# Fitting a nanobody to an FMN reductase-like domain

A surface that mixes hydrophobic and polar groups poses a chemical problem: a binder must cover the former without stripping water from the latter and leaving them unpaired. On this target, an NADPH-dependent FMN reductase-like domain-containing protein from Lactobacillales, helices and loops placed phenylalanine, methionine and alanine among charged and hydrogen-bonding side chains.

Target sequence: MKIAGIVGSLNSHSISRKVLMESKKYFSEDVELSEIEYSDLPLFNVDKEFPRPKSIERIMSEINASDGIVIVMPEYNLSMPGVLKNLLDWVSRPTVQGAPKPILDKPILVITTSAGVSGGMVPQEQIRSVLNYLGAHVLSQPRISFANIYNKLDGNGNLAFDETSATFYDATVKAFEVFVERFHK

Starting nanobody (VHH): QVQLVESGGGSVQAGGSLRLSCVASGDTSSIEAVGWFRQAPGKEREGVAALIILIGVKYYADSVKGRFTVSLDNAKNTVYLQMNSLKPEDTALYYCAALAVPYDSSGYLIFKVYWGQGTQVTVSA

All structures were modeled, and all binding outcomes were predicted from them rather than measured. Residues are numbered sequentially along each chain, not by an antibody scheme.

At the start, the nanobody's CDR1 loop met target residues Q141 to R143 and F168, while CDR2 extended along the target helix from T167 to V178. CDR3 reached target M121, E125 and S145, and framework residues lay around target T164. Each variant was built on the running best and compared with it.

## Y103R and Y108R

Replacing two CDR3 tyrosines, Y103R and Y108R, greatly increased predicted affinity, and the variant became the running best. Neither tyrosine had made a persistent contact with the target. R103 made none either, and R108 only grazed target L78. These contacts did not explain the gain, and neither change could be credited alone.

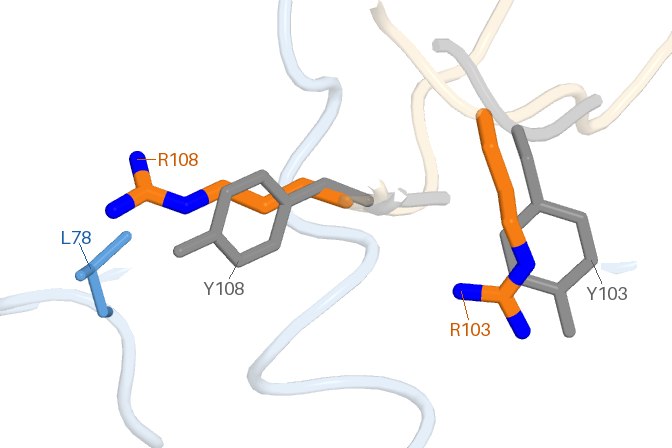
Y103R and Y108R with target L78, showing old side chains in gray, new ones in orange and the target in blue. The close-ups each come from a single predicted structure, whose polar contacts are dashed; a bond that most other predictions lack is treated as absent in the text.

## L54Q

The CDR2 change L54Q was predicted to be neutral and was not kept. Leucine and glutamine both rested against target Q141, which binder I52 now also touched. The position apparently tolerated an amide as readily as a hydrocarbon.

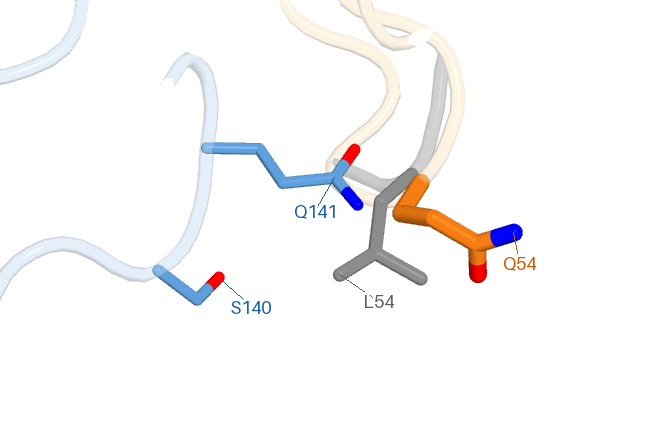
L54Q with target S140 and Q141.

## L99I and F111L

Together, L99I and F111L in CDR3 ranked far worse and were discarded. L99 had lain against target F168, while F111 had contacted target M121 and S145 and shared a backbone hydrogen bond with target S118. The variant could not be placed reliably on the target, so its contacts offered no explanation, although both changes preserved hydrophobic character.

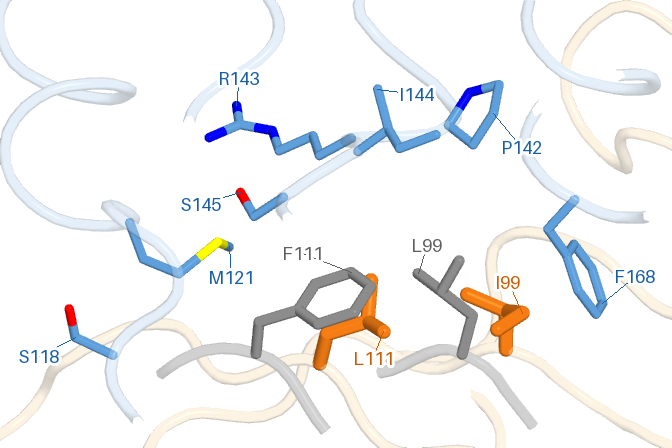
L99I and F111L with target residues including S118, M121, S145 and F168.

## V101Q

The calculation disfavored V101Q in CDR3, so valine stayed. It had fitted against target M121 and R143. Glutamine retained the methionine contact and hydrogen-bonded to the R143 backbone, but no longer packed against that residue. The new bond may not have repaid the cost of removing water from an amide.

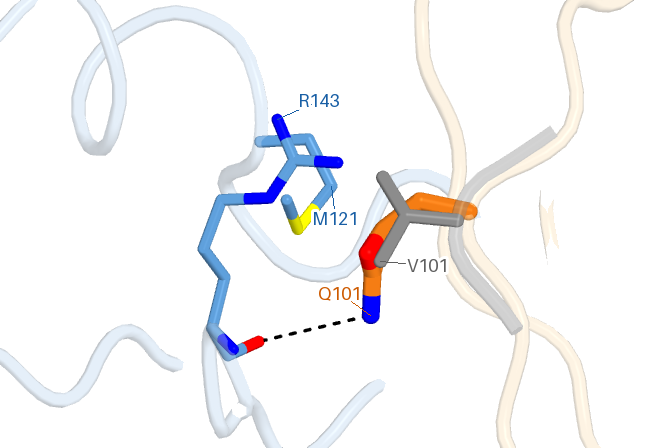
V101Q with target M121 and R143.

## I52L and V101D

Predicted affinity fell sharply with I52L and V101D, and neither was retained. In CDR2, L52 kept the contact with target P142 and added A171. D101 formed a salt bridge with target R143 but gave up valine's packing against M121 and R143. Losing that nonpolar cover was a plausible cause, though the effect of I52L could not be separated.

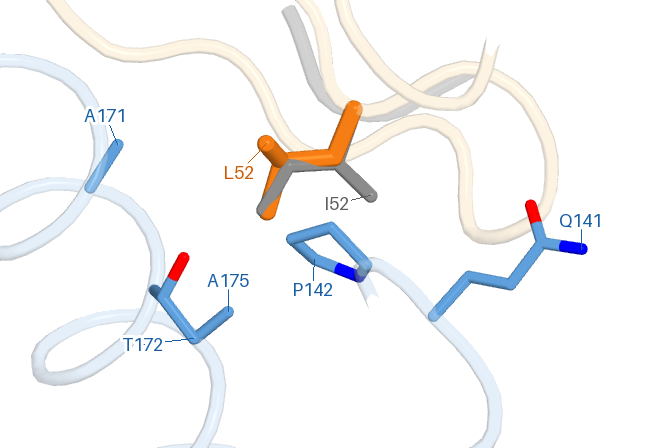
I52L with target residues including P142 and A171.

## L109I and F111I

The CDR3 variant carrying L109I and F111I ranked worse and was set aside. Binder residue 109 switched from target E125 to M121. I111 still touched target S145 but lacked phenylalanine's contact with M121 and its backbone bond to S118. Isoleucine branches close to the backbone, which may have suited this stretch of loop poorly.

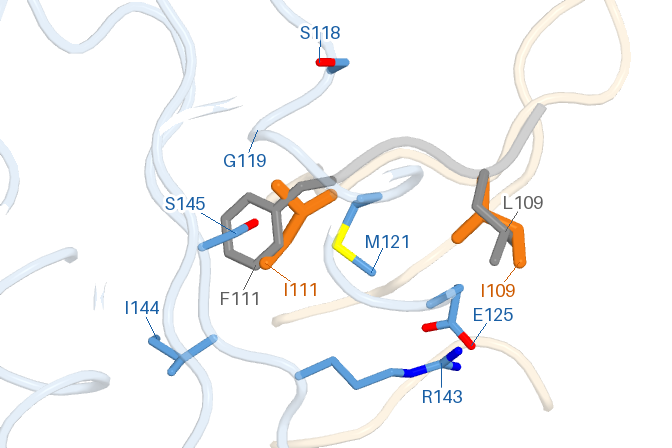
L109I and F111I with target residues including S118, M121, E125 and S145.

## L109E and I110H

By the model, L109E with I110H made binding less likely, and the running best stood. L109 had leaned on target E125. Glutamate reached target M121 and formed a salt bridge with R143, but also brought negative charge close to E125, where repulsion may have outweighed the attraction. Binder residue 110 made only glancing contact as either isoleucine or histidine.

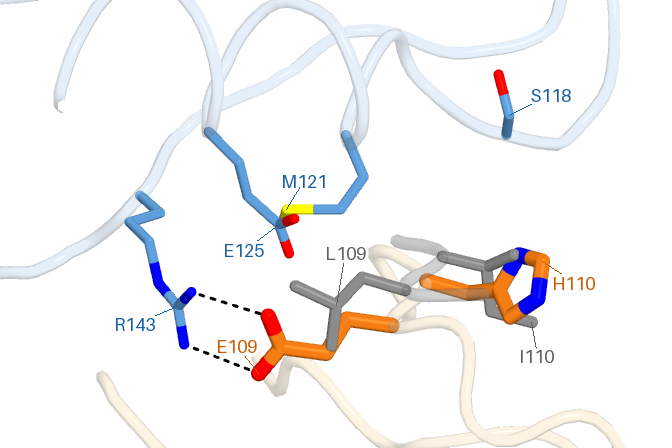
L109E and I110H with target S118, M121, E125 and R143.

## F111Q

F111Q was favored by the calculation and entered the running best. Glutamine gave up the contact with target M121 and the backbone bond to S118, but stayed against target S145 and hydrogen-bonded to its backbone. An amide can both donate and accept hydrogen bonds, so it probably complemented this accessible stretch of main chain.

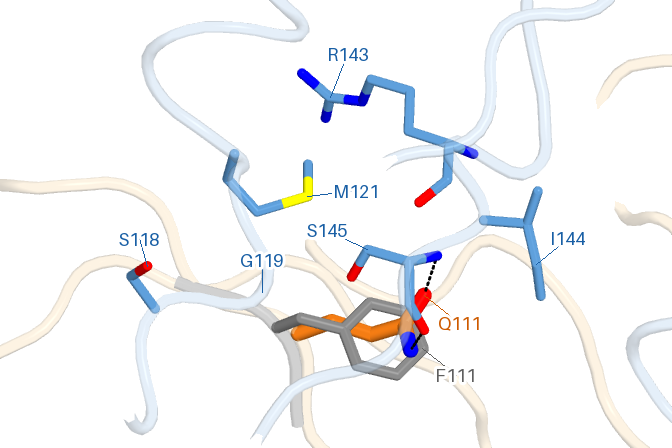
F111Q with target residues including S118, M121 and S145.

## I55M and V57F

The CDR2 pair I55M and V57F ranked better and was carried forward. I55 had only brushed target L139, Q141 and A175, whereas methionine settled against A175, V178 and F179 on the target helix. F57 extended valine's contact with target A175 to K174 and V178. Elsewhere, binder Y59 gained target K174, and binder A97 lost target F168. The larger side chains probably covered the nonpolar helix face more fully, though their separate contributions were unknown.

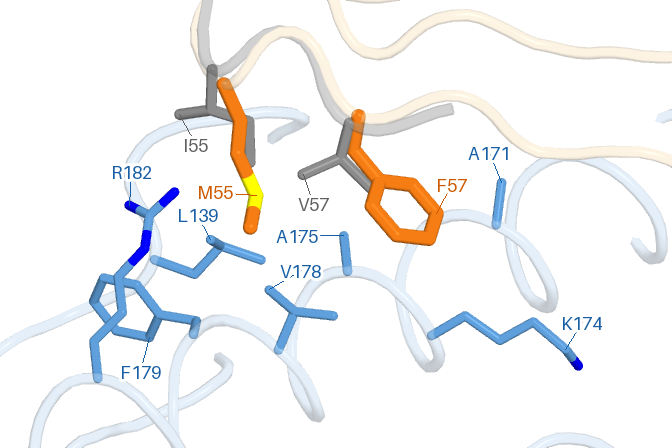
I55M and V57F with target residues including K174, A175, V178 and F179.

## E32I and A33R

In CDR1, E32I and A33R were predicted to be strongly deleterious and were rejected. E32 had contacted target Q141 and P142 and held R143 through a salt bridge and a hydrogen bond to its backbone. A33 had sat against target F168. No dependable binding arrangement emerged for the variant. Isoleucine could not supply glutamate's polar interactions, and arginine may have been too large for alanine's space.

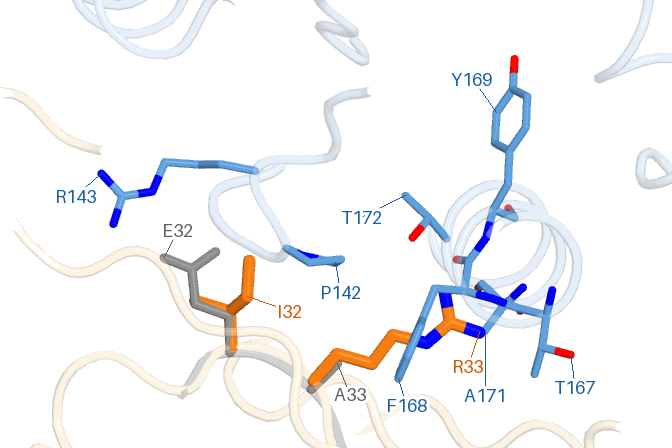
E32I and A33R laid onto the earlier design's pose, with target residues including P142, R143 and F168.

## G35Q and Q111K

Combining G35Q in CDR1 with Q111K greatly decreased predicted affinity, so both were dropped. G35 had lightly touched target F168, while Q35 skimmed target T167, D170 and A171. K111 kept the bond to the target S145 backbone and reached F168, but lost the other S145 contacts.

The nanobody also shifted. Its R45 gained a salt bridge with target E163, while its E32 lost contact with target Q141, P142 and the R143 backbone. Adding bulk at a glycine may have forced this movement, but lysine could also have contributed.

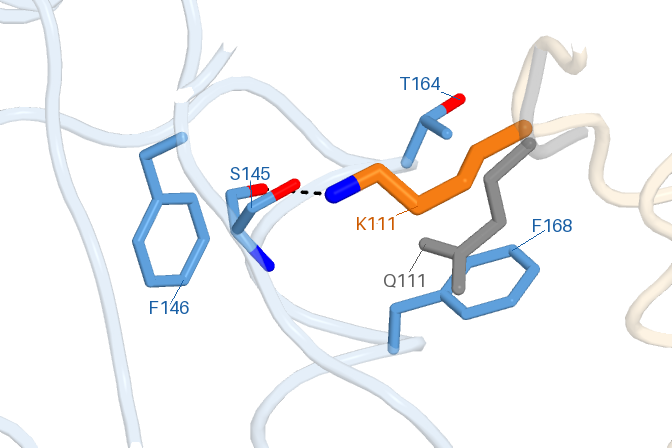
Q111K with target S145, F146, T164 and F168, the old binder laid onto the new pose.

## I52T and V101W

The calculation strongly disfavored I52T with V101W, leaving the running best unchanged. Threonine preserved the contact with target P142. Tryptophan kept target M121 and R143, adding S145 and a bond to the R143 backbone. However, binder M55 lost target V178, binder L109 moved from target E125 to M121, and binder Q111 lost a hydrogen bond to target S145. Accommodating the large ring may have disturbed the wider interface, although I52T was not tested alone.

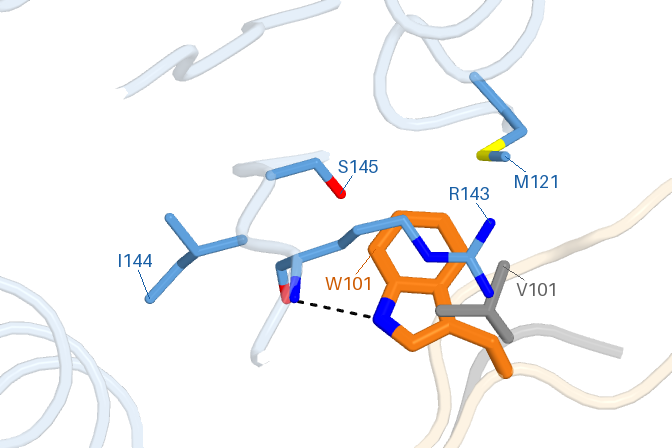
V101W with target M121, R143, I144 and S145.

## V113N

V113N in CDR3 left predicted affinity about the same and was not adopted. Asparagine replaced packing against target T164 with a hydrogen bond. Binder R45 gained a salt bridge to target E163, while binder G47 lost its bond to that residue and Q111 its bond to the target S145 backbone. The gains and losses apparently balanced.

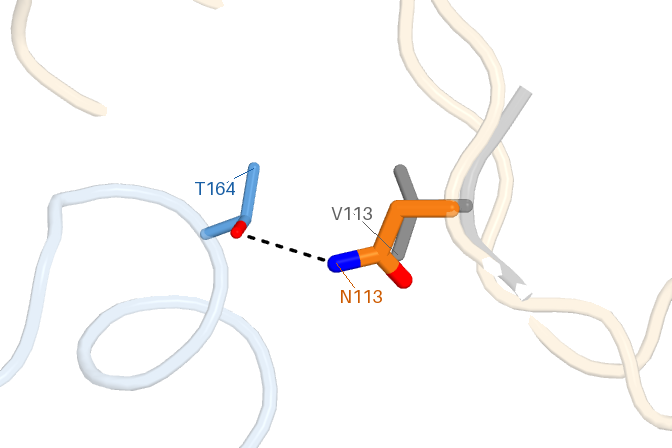
V113N with target T164.

## R108I and V113R

A variant with R108I and V113R ranked level with the running best and did not replace it. Binder residue 108 remained peripheral, just reaching target V122. Where valine had rested on target T164, R113 made a salt bridge with target D162 and hydrogen bonds to T164, S165 and the S145 backbone. Binder Q111 switched its backbone partner from target S145 to R143. Desolvation, or the loss of R108, may have offset the added bonds.

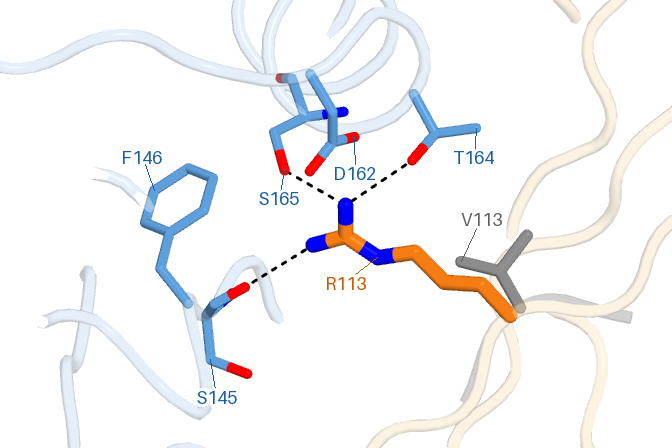
V113R with target residues including S145, D162, T164 and S165.

## M55Y and Q111Y

M55Y and Q111Y were together predicted to be neutral and were not carried forward. Y55 left the target helix for L139 and Q141 and bonded to the S140 backbone, while binder F57 lost target V178. Y111 exchanged glutamine's hydrogen bonds for contact with target M121, remaining against S145. The tyrosines may have offered equivalent alternatives, or their effects may have canceled.

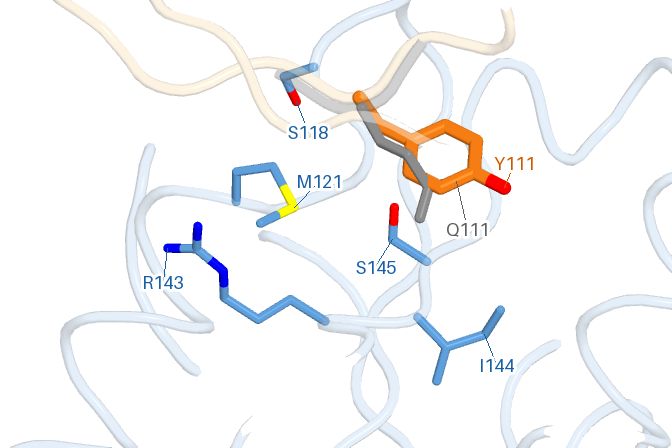
Q111Y with target residues including M121 and S145.

## I110K

By the model, I110K in CDR3 made binding about as likely as before, and isoleucine was retained. It had only skirted target S118 and M121, and lysine similarly grazed target V117 and M121. The position was probably exposed enough to keep a charge hydrated.

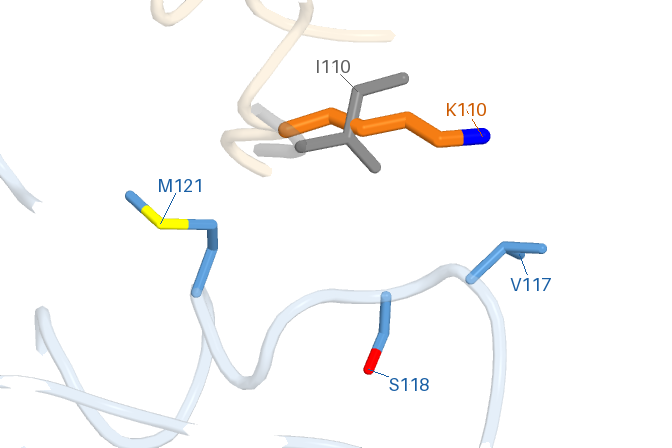
I110K with target V117, S118 and M121.

## I55M, V57F, Y103R, Y108R and F111Q together

The best design overall combined these changes and ranked far better than the starting nanobody, with a confidently predicted interface.

Final sequence: QVQLVESGGGSVQAGGSLRLSCVASGDTSSIEAVGWFRQAPGKEREGVAALIILMGFKYYADSVKGRFTVSLDNAKNTVYLQMNSLKPEDTALYYCAALAVPRDSSGRLIQKVYWGQGTQVTVSA

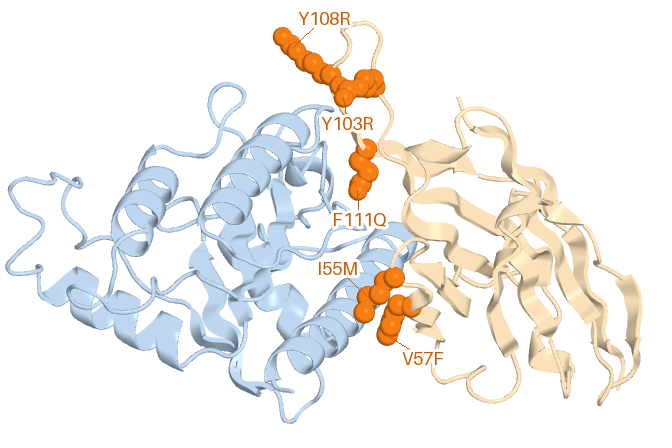
The final complex, with the target in pale blue, the binder in pale orange and side chains that differ from the start as orange spheres.

## What the predictions favored at this site

Along the target helix, the predictions favored broad hydrophobic coverage, supplied by binder M55 and F57 around target A175 and V178. Binder Y59 added a hydrogen bond to target D170, binder A33, F37 and L99 surrounded target F168, and binder V113 and W115 covered target T164. Along the target loop, the favored arrangement placed acidic E32 at target R143, compact nonpolar V101 against target M121 and R143, and the amide of Q111 at target S145. The binder's R103 and R108 were strongly favored as a pair, for reasons the contacts did not reveal.

The calculation disfavored variants with polar or bulky replacements for binder V101, an acid near target E125, large side chains at binder positions 33 or 35, or isoleucine at binder positions 32, 99 or 109. Most of that evidence came from paired changes, so individual blame remained uncertain. Binder positions 54, 110 and 113 were more tolerant, and an added hydrogen bond or salt bridge was not in itself enough to raise predicted affinity.